A binder at this site on the antibiotic biosynthesis monooxygenase from Sphingomonadaceae faced two kinds of chemistry: a largely nonpolar stretch of helix and loop, and charged side chains, mostly acidic, that are costly to take out of water. All the structures and outcomes here came from a predictive model, and real binding may differ.

The target sequence was: MKIVIARAQVISDMREVFVGAAGACVAATRREPGCLAYDMYESLTEPGVFVAVEQWESEVAIDAHFLLPHTAAFLETAARCVTTPPLIEEYEASERRVR

The starting nanobody was: EVQLLESGGGLVQAGDSLRLSCAASGRTAIILQMGWFRQAPGKEREFVAAIDWIGGNTYYADSVKGRFTISRDNAKNTVYLQMNSLKPEDTAIYYCAAGRWWFLGRNPPESDFDYWGQGTQVTVSS

Numbering ran sequentially along each chain, without an antibody scheme. In the starting design, the initial running best, CDR1 faced the target's Glu59, Asp63 and Glu90, CDR2 met the helix around Glu76, and CDR3 lay over that helix and the following loop.

The first mutant combined Ala29→Phe and Ile30→Phe in CDR1, where the alanine rested against the target's Asp63 and the isoleucine grazed it. The pair was predicted to be very harmful. No reliable pose emerged, perhaps because there was too little room for both rings, though neither could be blamed individually.

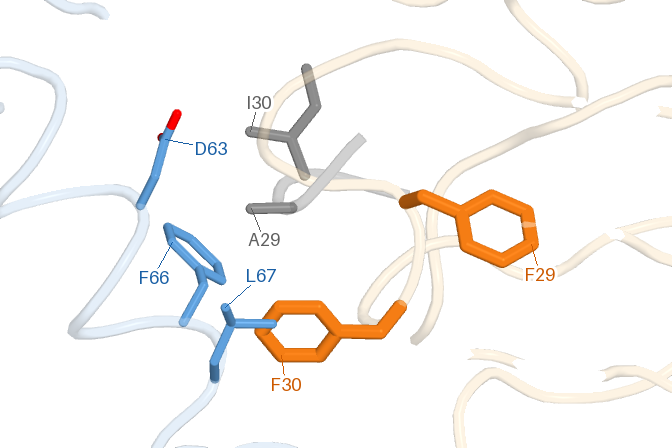
Ala29→Phe and Ile30→Phe overlaid on the earlier pose near target Asp63, Phe66 and Leu67, with old side chains gray, new ones orange and target residues blue. Here and below, any dashes link polar atoms that lie close in one sampled model; the discussion ignores those that don't recur across predictions.

Gly55→Asp added a carboxylate at a CDR2 position that only brushed the target's Glu76. This mutant underperformed in silico. Asp55 formed a salt bridge with target Arg80, but the pose shifted: the binder's Arg27 and Ala29 picked up target Phe66 while giving up their packing on Glu59 and Asp63, respectively, and binder Leu32 left target Leu75. The new bridge apparently did not repay the rearrangement.

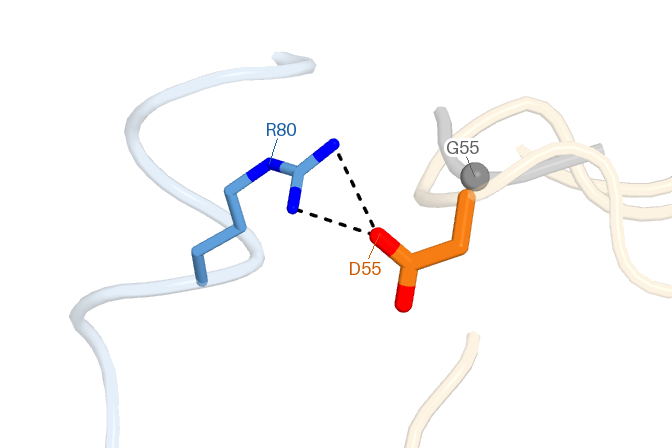
Gly55→Asp beside target Arg80, with the old binder overlaid on the new pose.

The binder's Arg27 lay against target Glu59 and Asp63 and formed salt bridges with both, as well as with Glu90. With Arg27→Gly, the nanobody was predicted to bind far worse. It could not be placed with confidence, suggesting that the long, positive side chain had anchored CDR1 to the acidic patch.

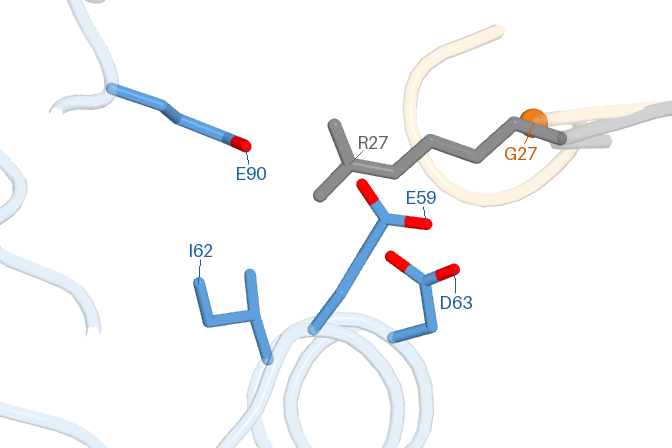
Arg27→Gly overlaid on the earlier pose, with target Glu59, Ile62, Asp63 and Glu90.

Trp101→Leu replaced the CDR3 indole that spread across the target's Leu75, Ala78, Ala79, Val82, Pro85 and Pro86. The mutation was expected to hurt badly, and it left no dependable pose. Leucine is also hydrophobic, but it probably could not fill the broad space between helix and loop.

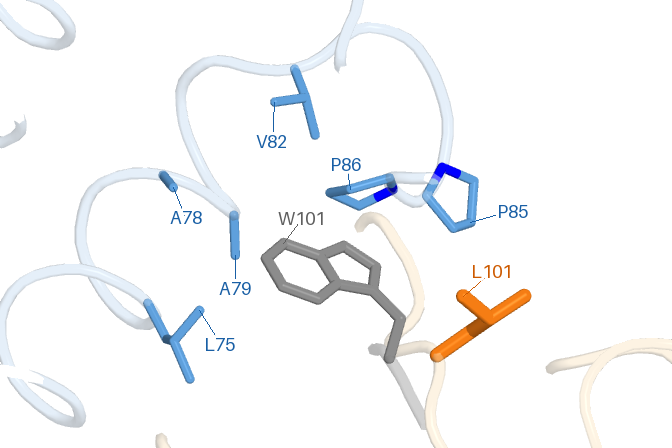
Trp101→Leu among target Leu75, Ala78, Ala79, Val82, Pro85 and Pro86.

Back in CDR1, Ala29→Thr changed the small side chain resting on target Asp63. The mutant was expected to be a weaker binder. Threonine kept that packing and added a hydrogen bond to Asp63, so the contacts did not explain the result.

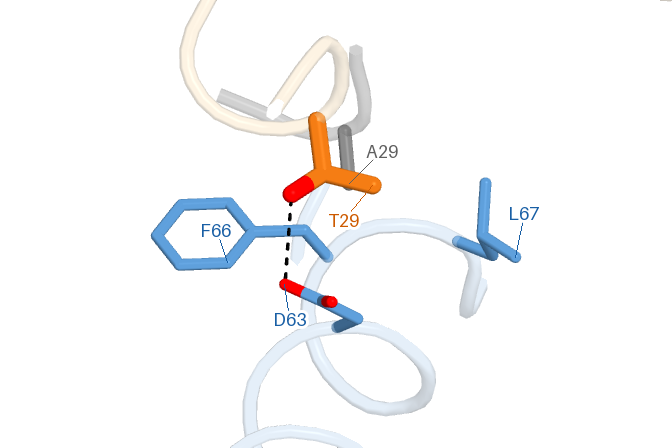
Ala29→Thr near target Asp63, Phe66 and Leu67.

Ala29→Pro altered the same contact with target Asp63 and was predicted to be severely harmful. No convincing complex was found. Proline removes the backbone amide hydrogen and restricts the chain's geometry, which may have been incompatible with the shape of CDR1.

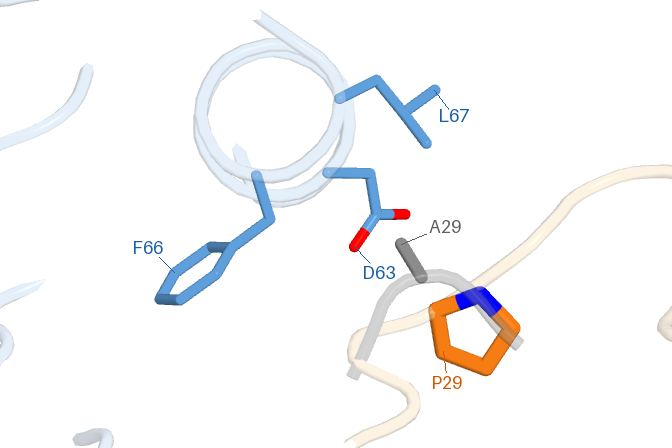
Ala29→Pro near target Asp63, Phe66 and Leu67.

Arg27→His put an imidazole in place of the guanidinium that bridged the target's Glu59, Asp63 and Glu90. Predicted binding was far worse, with no trustworthy pose. Histidine is shorter and mostly uncharged at neutral pH, so, like glycine, it presumably lacked the reach and charge to engage those acids.

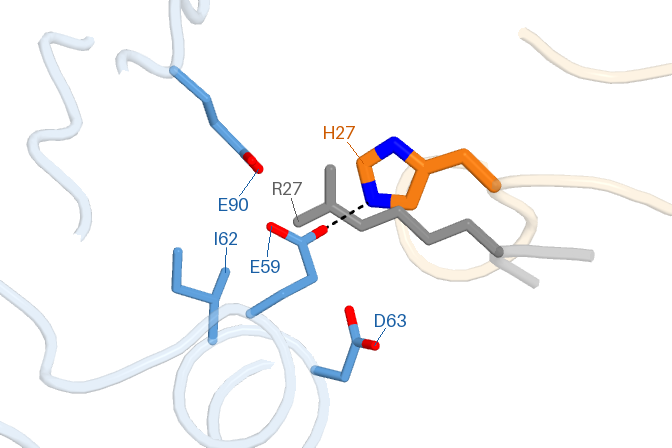
Arg27→His with target Glu59, Ile62, Asp63 and Glu90.

In CDR3, Leu104→Pro replaced a side chain that leaned on target Arg80. This mutant was predicted to bind far better and became the running best. Proline sat against target Ala79 instead. That modest exchange hardly accounted for so large a gain; the ring may also have stiffened the loop in a shape that presented the preceding aromatic residues well.

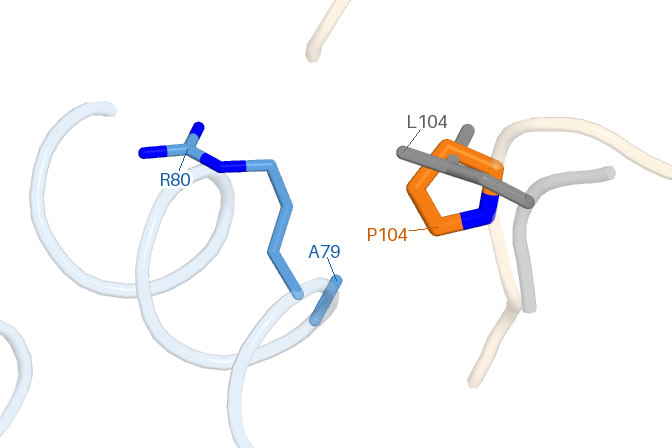
Leu104→Pro beside target Ala79 and Arg80.

With Pro104 carried forward, Phe103→Pro changed its neighbor, whose ring covered the target's Val82, Thr83, Thr84 and Pro85. The mutant underperformed heavily in silico. Pro103 made no lasting contact with the target, so the likely cost was the lost aromatic surface, possibly compounded by a distorted backbone.

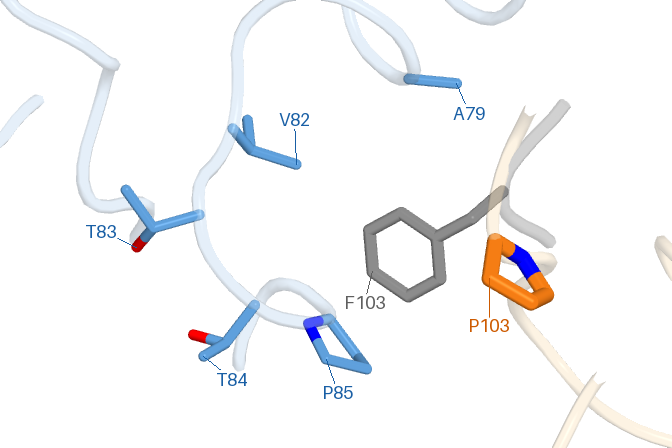
Phe103→Pro with target Ala79 and the loop from Val82 to Pro85.

Arg27→Tyr and Ile30→Leu came together. The arginine had been paired with the target's acidic patch, while the isoleucine lightly touched target Asp63 and Phe66. The combination was expected to hurt greatly. Tyr27 merely skimmed target Glu59 and Glu90, and Leu30 just reached target Ile88. Loss of the salt bridges would fit the other Arg27 mutants, although the leucine's share was unknown.

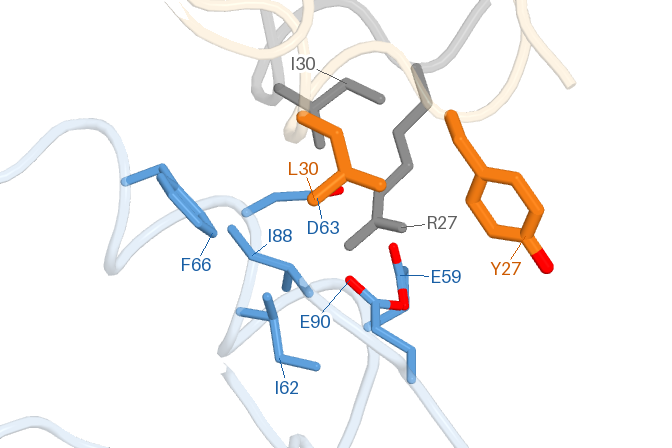
Arg27→Tyr and Ile30→Leu among target Glu59, Asp63, Phe66, Ile88 and Glu90.

Another mutant paired Ala29→Gly, at the contact with target Asp63, with Trp101→Phe, on the nonpolar surface between the target's helix and loop. It was expected to be a much weaker binder. Gly29 only grazed target Asp63 and Phe66. Phe101 retained target Ala79, Val82, Pro85 and Pro86 but missed Leu75 and Ala78, and the binder's Ile54 also lost Leu75. Thinner packing was a plausible cause, and either mutation could have contributed.

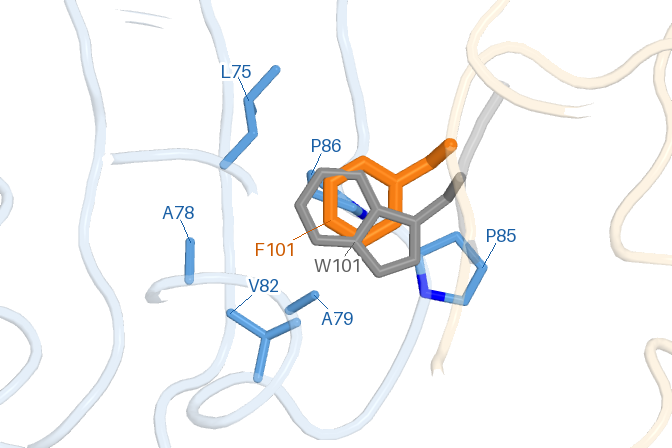
Trp101→Phe among target Leu75, Ala78, Ala79, Val82, Pro85 and Pro86.

Phe103→Leu and Pro104→Ile replaced the ring lying along target Val82 to Pro85 and the proline on target Ala79. Together they were predicted to be very harmful. Leu103 held only target Thr84, and although Ile104 touched target Ala79 and Arg80, the binder's Trp101 lost Ala79. CDR3 seemed to fit less snugly, whether from the smaller residue at 103, the freer backbone at 104, or both.

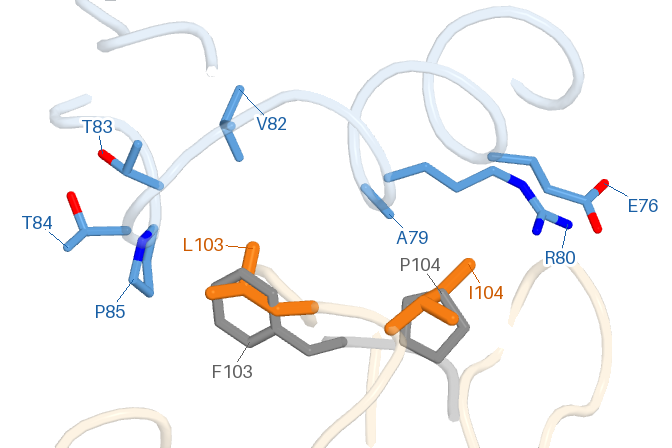
Phe103→Leu and Pro104→Ile with target Glu76, Ala79, Arg80 and Val82 to Pro85.

Ile30→Tyr was then combined with Ile54→Thr. The binder's Ile30 had only fleeting contact with target Asp63 and Phe66, whereas Ile54 sat on target Ala72, Leu75 and Glu76. This mutant was predicted to bind worse. Tyr30 packed against target Phe66 and Ile88 and hydrogen-bonded to Glu90, and binder Ala29 gained Phe66, but Thr54 kept only Ala72. Packing was also lost between binder Arg27 and target Asp63, and between binder Phe103 and target Val82. These losses may have outweighed whatever the tyrosine offered.

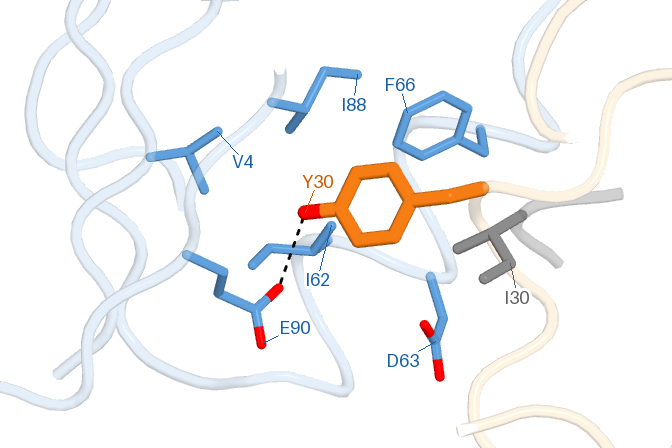
Ile30→Tyr among target Val4, Ile62, Asp63, Phe66, Ile88 and Glu90.

Phe103→Tyr added a hydroxyl to the ring covering the target loop from Val82 to Pro85. The change was expected to hurt. Tyrosine stayed on target Thr84 and Pro85 but left Val82 and Thr83, as though accommodating its polar tip had displaced the ring.

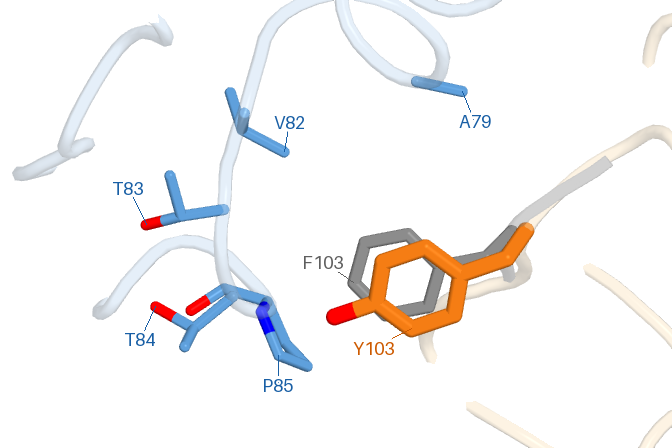
Phe103→Tyr with target Ala79 and the loop from Val82 to Pro85.

In CDR2, Trp53→Arg replaced a residue that had no consistent contact with the target. The mutant outperformed the running best in silico and took its place. Arg53 hydrogen-bonded to the backbone of target Phe66, and binder Ala29 gained packing on target Leu67. A long, flexible donor could probably reach a carbonyl that the rigid indole could not.

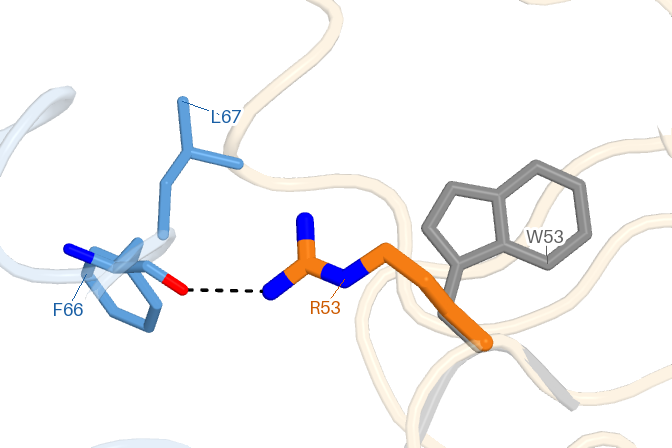
Trp53→Arg near target Phe66 and Leu67.

On the design carrying Arg53 and Pro104, Asp52→Ser and Gly55→Asp changed two CDR2 residues, neither of which steadily touched the target. The pair was predicted to be helpful, and both entered the running best. Ser52 remained out of contact, while Asp55 packed against target Glu76, bringing like charges close, so the contacts offered no clear explanation. Since Gly55→Asp alone had underperformed in the starting design, its effect may have depended on the removal of Asp52 or on the mutations already retained.

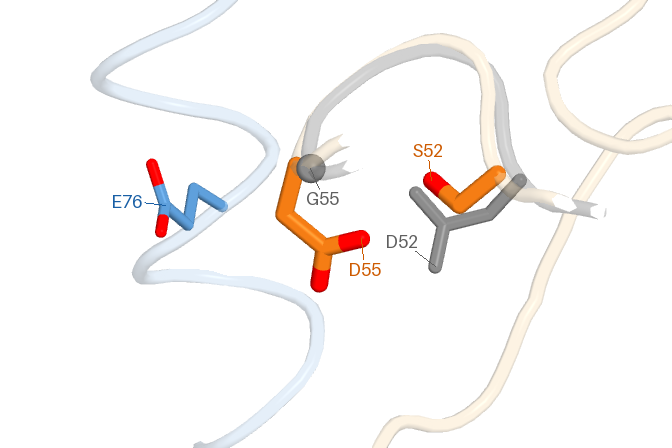
Gly55→Asp and Asp52→Ser with target Glu76.

Arg53→Trp and Phe103→Val changed the hydrogen-bond donor to target Phe66 and the ring on target Val82 to Pro85. The result was expected to be a weaker binder. Trp53 again had no stable partner, Val103 missed target Val82, and the binder's Ala29 and Asp55 left target Leu67 and Glu76, respectively. Elsewhere, binder Ile30 packed on target Phe66, binder Arg100 formed a salt bridge with target Glu90, and binder Arg106 hydrogen-bonded to the backbone of target Thr83. These gains apparently did not compensate, though the cost could not be divided between the mutations.

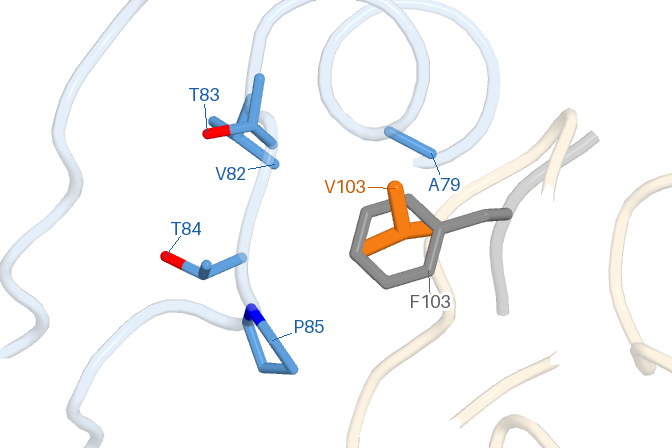
Phe103→Val with target Ala79 and the loop from Val82 to Pro85.

The best design overall carried Asp52→Ser, Trp53→Arg, Gly55→Asp and Leu104→Pro. It had a confidently modelled interface and was predicted to bind far better than the starting nanobody.

Its sequence was: EVQLLESGGGLVQAGDSLRLSCAASGRTAIILQMGWFRQAPGKEREFVAAISRIDGNTYYADSVKGRFTISRDNAKNTVYLQMNSLKPEDTAIYYCAAGRWWFPGRNPPESDFDYWGQGTQVTVSS

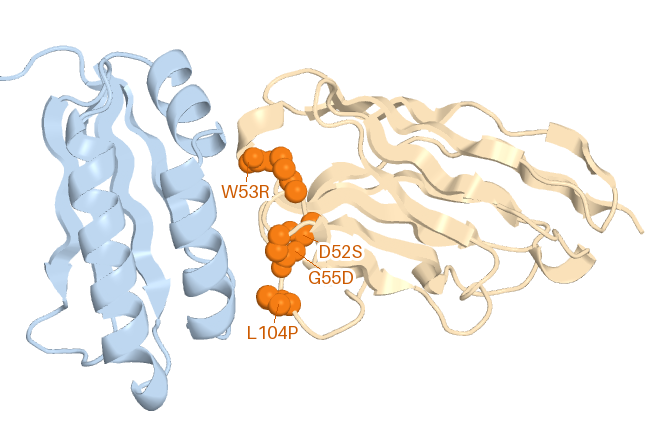
The whole final complex, with the target pale blue, the binder pale orange and the side chains that differ from the start as orange spheres.

Taken together, the predictions favored a binder that met the target's acidic patch with a long, positive side chain at 27 and covered its helix and loop with aromatics: tryptophan at 101 and phenylalanine at 103, followed by proline at 104. The binder's Leu32, Ile54 and Trp102 completed the nonpolar cover around target Leu75, although none was tested alone. Alanine was preferred at binder position 29, and arginine at 53, within reach of the target backbone. Ser52 and Asp55 were supported only as a pair in that setting. The predictions argued against removing the charge at 27, shrinking the aromatics at 101 or 103, adding a hydroxyl at 103, or placing proline at 29 or 103, and they did not reward new polar contacts that came at the expense of established packing.